The target is a cyclin N-terminal domain-containing protein from Mucorineae.

Target sequence: MSSTINTTQIVSHNPEAMLAFTTLTATNLLSCTNNINCKSLPPLNDFIQNLYHKKKRLSCAVKVFTLIYLLRLKSKLPDNARGGPDTPYRLFLAALLTSSKYLSESGTGLTSTQLSSLVHHAYTPKEINRMERSFLGLLRYDLWVSSKDIQSFIEHYGSFIQTDIHHVYLPLHGVSLLK

Starting nanobody, numbered sequentially along the chain: QVQLVESGGGLVQAGGSLRLSCAASGRTSSLFFMGWFRQAQGKEREFVATIALAVGIPYYTNSVKGRFTISRDDATNTVYLQMNSLKPEDTAIYYCAADVNPLGIGIYNPSFYDYWGQGTQVTVSS

A model of the two together, with the target as the first chain:
């Protein structure tokens, strides 16, 4: 124990609860409008589910960071902000891409080209890159997530989404918090 | 850095059709959205339609859905609003607007659009 460090592993016991909460979070991040429909996209829950099914290597940490960044954005938006009918899809993709890149060390994270393909080219890679840049700007690049931030998220939402924290003892090397 | 010029307004009988055009000039390659708002006398400017320029996804307010069609011509940097089955309540000054953020935040709110045209009058007689 004295020669190891305690690292946090995020474990989801119910992927459907995680999916439902992610859908709810993205949908309710901005005031919803009933003025417009976008018939080219499946329902948001199905959109996220299909993407998560096709990209099975996405860790629970990436999915949780996606939620953390969406919730952070909510607190940074202007009071008069309103989204369009596909804004929840755009927010989800931007948050997911941001999370995957920041949790990847060797460039093995998702790319905008991969995301475009996974969503059947509903958005081009160029458009996804622009969404990501806008998302980062709105967050004011507030991307650092501490162990305390993760614990606070799990304490507040963990029982609802059936996700918890497991502490794993690892040797004192090879762990980077710079993402 | 972007200028928008509307055309195609006029007087038309109820049930008739008009086609509005909005030509963009300047630094148009960076635009994400182009569309229309309208302002009836004594009312606030309201959202009508916009189009996501990269993929051609259109957005409409409910009152024009099925009657109006927004489209684009990338070769001429021009966006069109085909207005069919016009009603007297469609009478307004129609403004071309461009660029709300790539996430679509503020897409219905005129204060979030960066560029505006001068407007073109549409009058629908009963």
């Amino acid at each position: 124990m004295s020669s190891t460090i305690n690292t946090t592993q995020i474990v989801s016991h119910n992927p459907e609860a995680m999916l439902a909460f992610t859908t709810l979070t993205a949908t309710n991040l901005l005031s919803c409008t009933n003025n417009i429909n976008c018939k080219s996209l499946p329902p948001l829950n199905d959109f996220i589910q299909n993407l998560y099914h096709k990209k099975k290597r996405l860790s629970c940490a990436v999915k949780v960071f996606t939620l953390i960044y969406l919730l952070r954005l909510k607190s940074k938006l202007p009071d008069n902000a309103r989204g369009g009918p596909d804004t929840p899809y755009r927010l989800f993709l931007a948050a997911l891409l941001t999370s995957s890149k920041y949790l990847s060390e060797s460039g093995t994270g998702l790319t905008s080209t991969q995301l475009s393909s996974l969503v059947h080219h509903a958005y081009t890679p160029k458009e996804i890159n622009r969404m990501e840049r806008s998302f980062l700007g709105l967050l004011r690049y507030d991307l650092w997530v501490s162990s305390k931030d993760i614990q606070s998220f799990i304490e507040h939402y963990g029982s609802f989404i059936q996700t918890d924290i497991h502490h794993v003892y690892l040797p004192l090397h090879g762990v980077s918090l710079l993402k | 850095q972007v200028q928008l010029v509307e055309s195609g307004g006029g007087l038309v009988q109820a049930g008739g059709s008009l086609r509005l055009s909005c030509a963009a000039s300047g630094r148009t390659s960076s635009l994400f959205f182009m569309g229309w708002f309208r302002q009836a006398q004594g009312k606030e400017r309201e959202f009508v339609a916009t189009i996501a320029l990269a993929v051609g996804i259109p957005y409409y307010t409910n009152s024009v859905k099925g009657r109006f069609t927004i489209s684009r011509d990338d070769a001429t940097n021009t966006v069109y609003l085909q207005m069919n089955s016009l009603k007297p309540e469609d009478t307004a000054i129609y403004y071309c607007a461009a660029d709300v953020n790539p996430l679509g935040i503020g897409i219905y709110n005129p204060s979030f659009y960066d560029y505006w045209g001068q407007g073109t009058q549409v009058t629908v007689s009963s």

Every structure and outcome here was computed by a prediction model, and none has been tested in an experiment.

The first variant put glycine in place of Val55 in the binder's CDR2 and alanine in place of Pro102 in CDR3. Predicted binding was much stronger. Gly55 gave up the valine's packing against the target's Glu127, while Ala102 kept a backbone hydrogen bond to the target's Arg90 and added one to Ser134. Unlike proline, alanine has a backbone NH to donate, which may have helped, though neither replacement was tried alone. Both were carried forward.

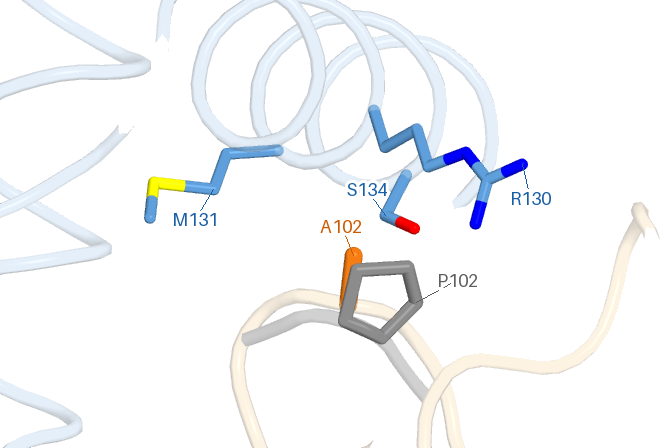
Alanine (new, orange) in place of Pro102 (old, gray), with the target's Arg130, Met131 and Ser134 in blue. Dashes in these pictures mark polar contacts in a single prediction; the discussion ignores those that don't recur across predictions.

Next came glycine in place of Ser29 in CDR1, with phenylalanine in place of Tyr59 in CDR2. This ranked far lower than the best design so far. Ser29 had hydrogen-bonded through its backbone to the target's Arg130, and Tyr59 had bonded to the target's Asp86. The variant had no reliable pose, so the missing tyrosine hydroxyl and a looser CDR1 both remained suspects.

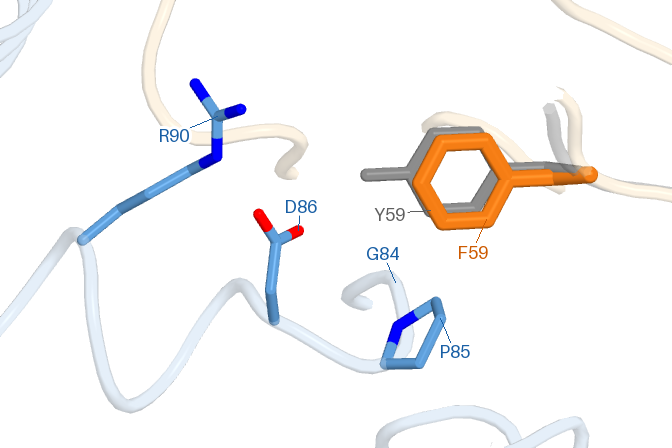
Phenylalanine in place of Tyr59, with the target's Gly84, Pro85, Asp86 and Arg90.

Leucine in place of Phe33, in CDR1, made predicted affinity fall sharply. The phenylalanine had only grazed the target's Arg90, and leucine made no consistent contact. Elsewhere, though, the binder's Tyr59 lost its hydrogen bond to the target's Asp86. The aromatic ring may have been propping up the neighboring loops.

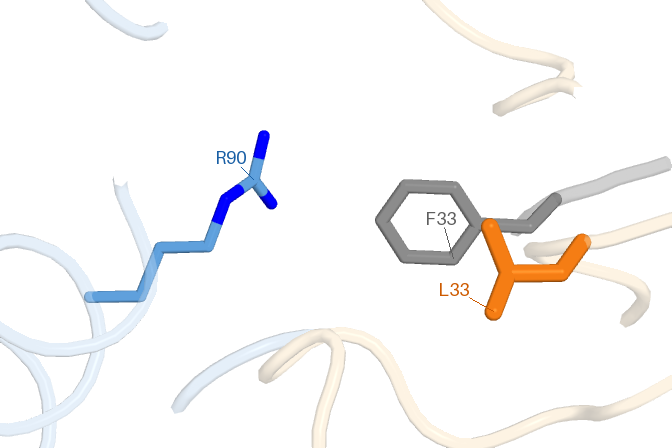
Leucine in place of Phe33, beside the target's Arg90.

With threonine in place of Ile57, in CDR2, the design ranked higher. Both side chains rested against the target's Cys38, so the contacts offered little explanation. Threonine keeps isoleucine's branched shape and adds a hydroxyl, which plausibly suited a spot near the target's charged Lys39 and Asp86. This became the best design so far.

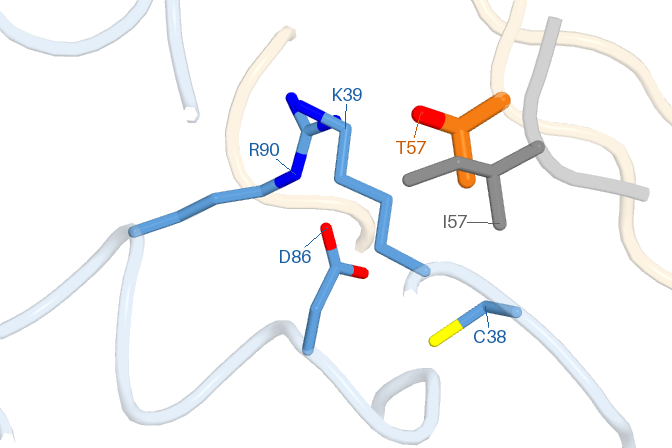
Threonine in place of Ile57, with the target's Cys38, Lys39, Asp86 and Arg90.

A pair of CDR3 replacements, threonine in place of Ile105 and lysine in place of Tyr108, was computed to be strongly unfavorable. Ile105 had packed against the target's Leu30 and Leu77, and Tyr108 against its Thr33 and Gly84. No dependable pose emerged. Either a polar group facing those leucines or a positive charge near the target's Arg82 could have been responsible.

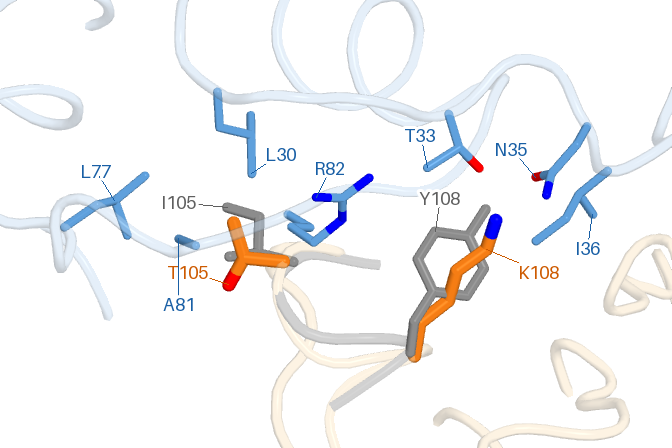
Threonine in place of Ile105 and lysine in place of Tyr108, laid onto the earlier design's pose, with target residues including Leu30, Thr33, Leu77 and Arg82.

Then came tryptophan in place of Tyr59, and predicted binding was much weaker. The tyrosine had lain against the target's Pro85 and Asp86 and hydrogen-bonded to the latter, whereas tryptophan held no lasting contact. The binder's Leu31 also lost a backbone bond to the target's Arg130. Both substitutes at this position lacked the hydroxyl, which suggested that it mattered, although tryptophan's bulk may also have hurt.

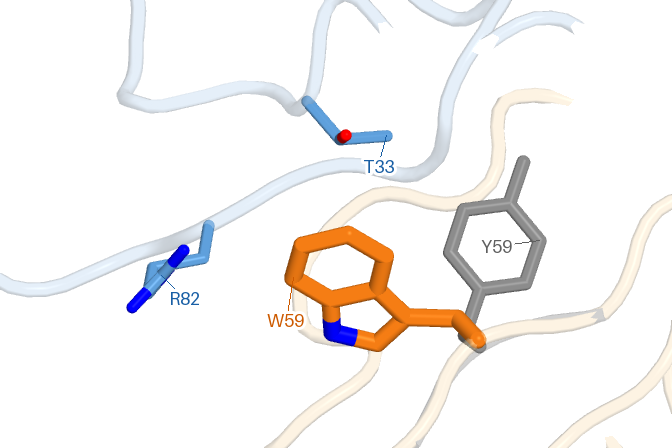
Tryptophan in place of Tyr59, with the old binder laid onto the new pose and the target's Thr33 and Arg82 drawn.

Serine in place of Tyr108 raised predicted affinity. The ring's packing against the target's Thr33 and Gly84 gave way to a light touch on Thr33 and Ile36. Meanwhile, the binder's Tyr60 gained a backbone-to-backbone hydrogen bond with the target's Asn37, and its Ala54 and Tyr59 picked up packing. Perhaps a small, neutral side chain let the nanobody settle closer. The serine was kept.

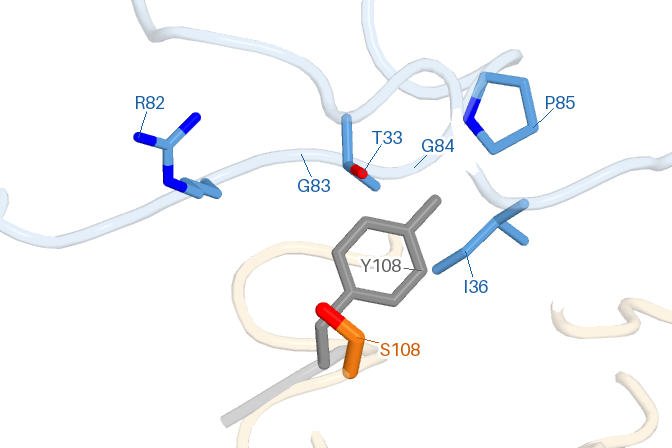
Serine in place of Tyr108, with target residues including Thr33, Ile36 and Gly84.

The variant with asparagine in place of Ala52, in CDR2, ranked far lower. Where alanine had just brushed the target's Arg90 and Glu127, asparagine formed a hydrogen bond to Glu127. But the binder's Ser29 and Leu31 lost their backbone bonds to the target's Arg130, even as its Ser30 gained one. The larger side chain seemed to have bought its bond by disturbing the surrounding fit.

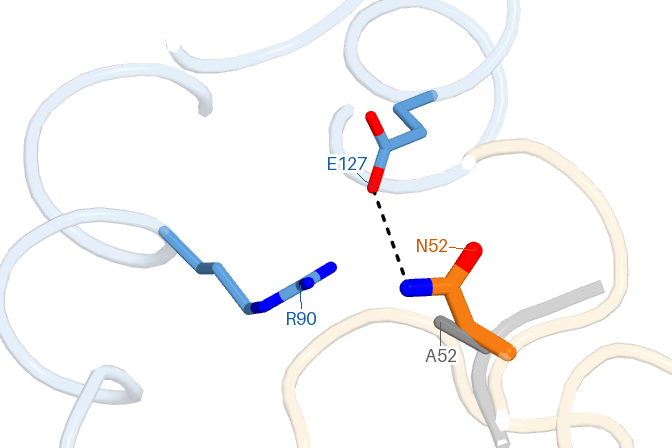
Asparagine in place of Ala52, with the target's Arg90 and Glu127.

Back in CDR3, serine in place of Ala102 was computed to be unfavorable. It preserved the backbone bonds to the target's Arg90 and Ser134, and added hydrogen bonds to Ser134 and the backbone of Arg130. Those contacts did not account for the decline. One possibility is that they failed to repay the cost of taking a hydroxyl out of water.

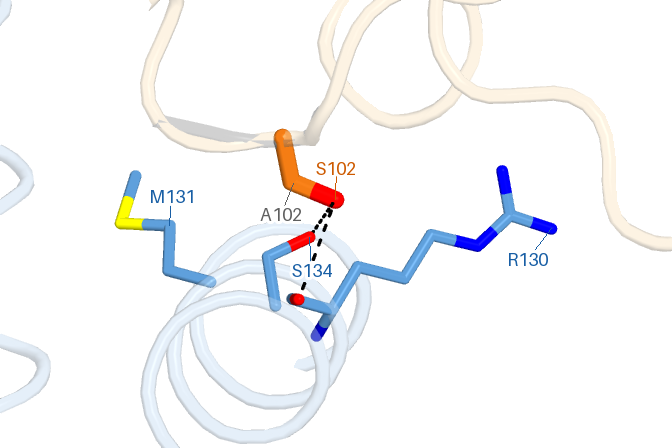
Serine in place of Ala102, with the target's Arg130, Met131 and Ser134.

Tyrosine in place of Gly55, together with tyrosine in place of Asn101 in CDR3, sent predicted affinity steeply down. The original residues had made only glancing contact with the target's Glu127 and Ser134, respectively, and the variant could not be placed with confidence. Either ring may have been too large for its site.

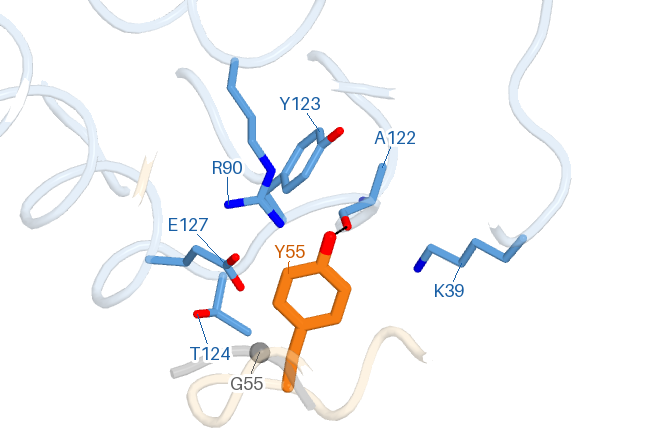
Tyrosine in place of Gly55, with target residues including Tyr123, Thr124 and Glu127.

Methionine in place of Leu103, in CDR3, left predicted binding about the same. Leucine had sat among the target's Arg90, Leu91, Met131, Ser134 and Phe135, with its backbone bonded to Thr87. Methionine kept most of this, trading the target's Ser134 for Ala94. This largely hydrophobic pocket apparently accepted either nonpolar chain, and leucine stayed.

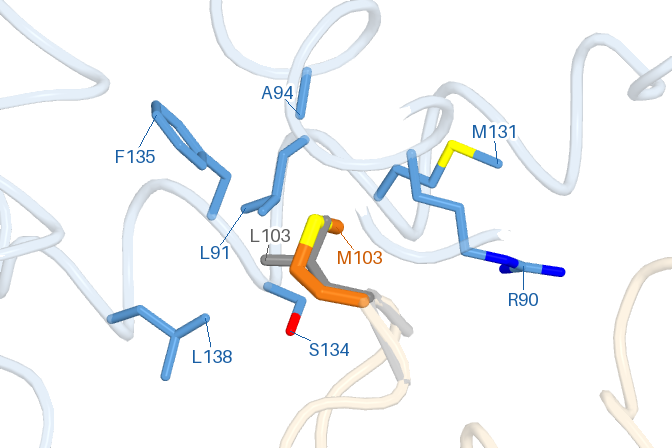
Methionine in place of Leu103, with target residues including Leu91, Ala94, Met131 and Phe135.

Another variant combined alanine in place of Phe32 in CDR1 with glutamine in place of Asn109 in CDR3. It ranked higher. Alanine surrendered most of the ring's contact with the target's Arg130. Asparagine had scarcely reached the target's Asn80, but the longer glutamine hydrogen-bonded to the backbones of Asn80 and Arg82 and packed against Arg82. That reach was an appealing explanation, but the two effects could not be separated. Both replacements joined the best design so far.

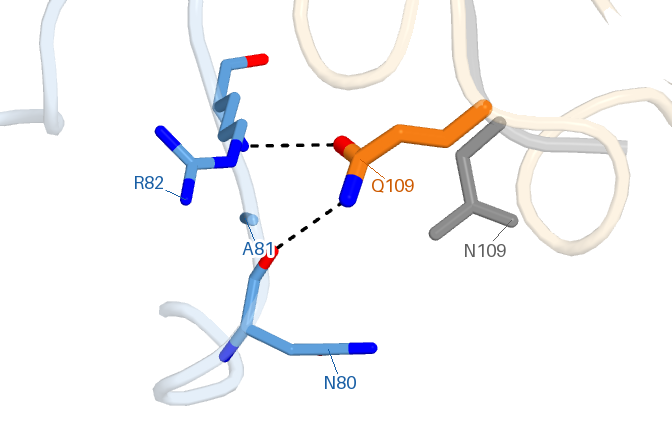
Glutamine in place of Asn109, with the target's Asn80, Ala81 and Arg82.

With leucine in place of Ile105, the ranking hardly moved. Isoleucine was by then packing against only the target's Leu30, and leucine also reached Leu77 and Leu138. Either hydrophobic shape seemed adequate for this greasy patch, so isoleucine remained.

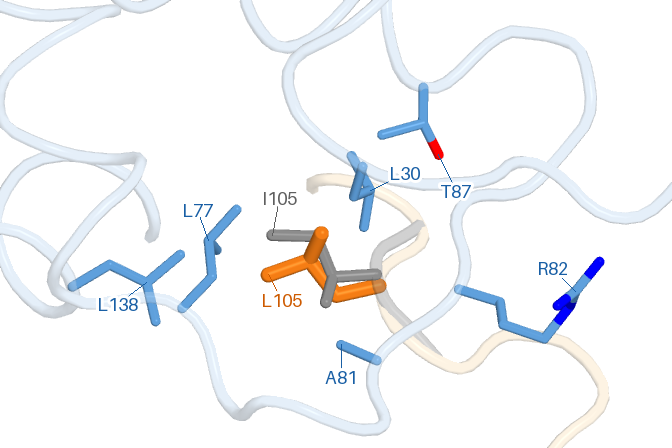
Leucine in place of Ile105, with target residues including Leu30, Leu77 and Leu138.

Phenylalanine in place of Gly55, along with phenylalanine in place of Gly106 in CDR3, was computed to be highly unfavorable. Gly55 had sat lightly against the target's Glu127, and Gly106 had paired its backbone with that of the target's Arg82. No trustworthy pose was found. Glycine permits close approach and unusual backbone angles, and either site may have depended on that.

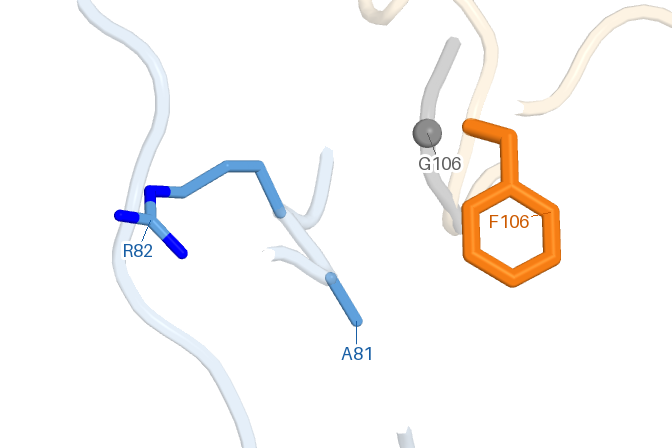
Phenylalanine in place of Gly106, with the target's Ala81 and Arg82.

Threonine in place of Gly104, also in CDR3, left predicted affinity essentially unchanged. The backbone bonds to the target's Gly84 and Thr87 survived, and threonine added another bond to Thr87 and packing against Arg90. There appeared to be room for a side chain, but with no clear benefit it was not adopted.

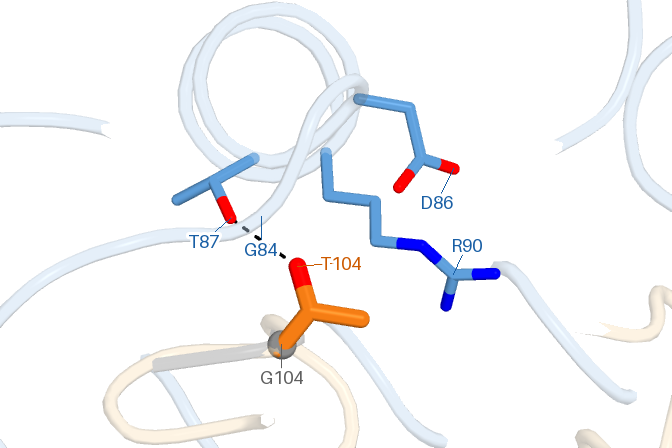
Threonine in place of Gly104, with the target's Gly84, Asp86, Thr87 and Arg90.

Aspartate in place of Pro58, in CDR2, ranked level with the best design so far. Both residues only skimmed the target's Asn37, Cys38 and Lys39. The new negative charge formed no salt bridge with that lysine, and proline was retained.

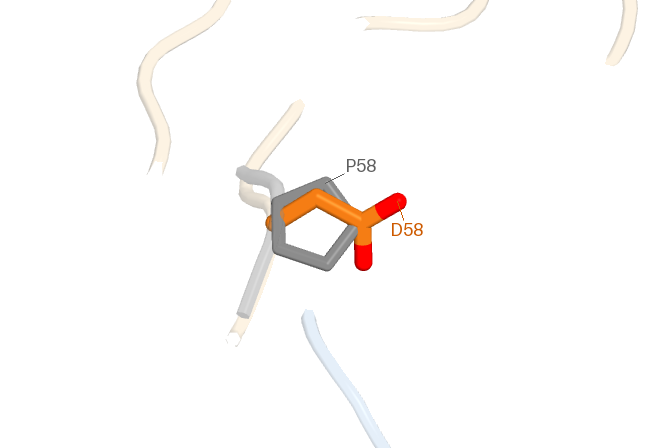
Aspartate in place of Pro58, with no target residue close enough to be drawn.

Valine in place of Ala54 in CDR2, paired with isoleucine in place of Val100 in CDR3, was computed to be roughly neutral. Val54 packed against the target's Lys126, Glu127 and Arg130, just as alanine had. Ile100 lost a faint contact with the target's Ser134, and the binder's Gly104 lost its backbone bond to the target's Gly84. The extra bulk found no new partners, and neither replacement was kept.

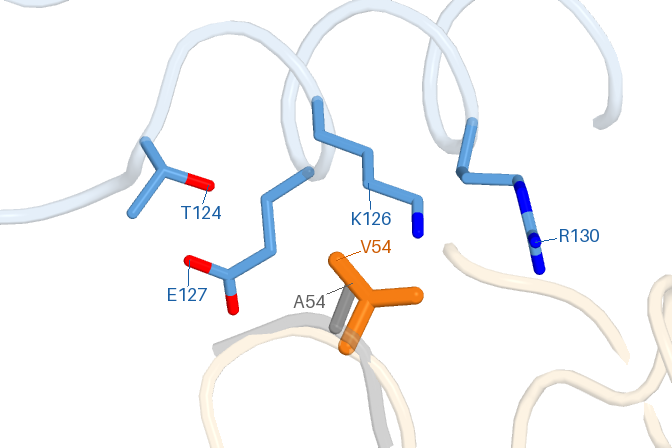
Valine in place of Ala54, with the target's Thr124, Lys126, Glu127 and Arg130.

The best design overall therefore carried Ala32, Gly55, Thr57, Ala102, Ser108 and Gln109. It ranked far higher than the starting nanobody, and its interface was predicted with confidence.

Final sequence: QVQLVESGGGLVQAGGSLRLSCAASGRTSSLAFMGWFRQAQGKEREFVATIALAGGTPYYTNSVKGRFTISRDDATNTVYLQMNSLKPEDTAIYYCAADVNALGIGISQPSFYDYWGQGTQVTVSS

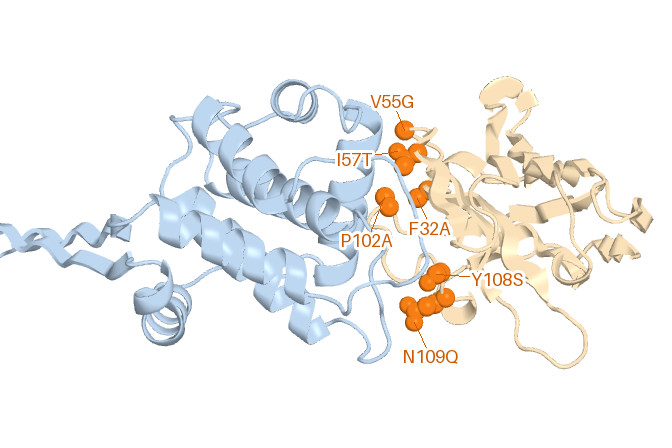
The whole final complex, with the target in pale blue, the binder in pale orange and the side chains that differ from the start as orange spheres.

So what did this target want from a binder? The predictions favored a CDR3 anchored by leucine or methionine at 103, among the target's Leu91, Met131 and Phe135, and by isoleucine or leucine at 105, against its Leu30. Around these anchors, the backbones of binder residues 102 to 104 and 106 bonded to the target's Arg82, Gly84, Thr87, Arg90 and Ser134. Alanine was preferred to serine at 102, and serine to tyrosine at 108. Glutamine at 109, introduced alongside alanine at 32, reached the backbone of the target's Asn80 and Arg82.

Outside CDR3, the predictions favored tyrosine at 59, bonded in the final model to the target's Asp86 and Arg90, and threonine at 57, bonded there to its Lys39. They also favored keeping the binder's Phe33 and Ala52, although both hardly touched the target. The CDR1 backbone held the target's Arg130, while the binder's Tyr60 and Asn62 paired with the backbone of the target's Asn37 and Asn35.

The predictions argued against tryptophan at 59, leucine at 33 and asparagine at 52. Aromatic rings at 55, 101 and 106 also looked risky, as did threonine at 105 and lysine at 108, though these were tried only in pairs. An extra hydrogen bond or packing contact was often not enough to strengthen predicted binding, and small side chains that left room for the backbone often fared well.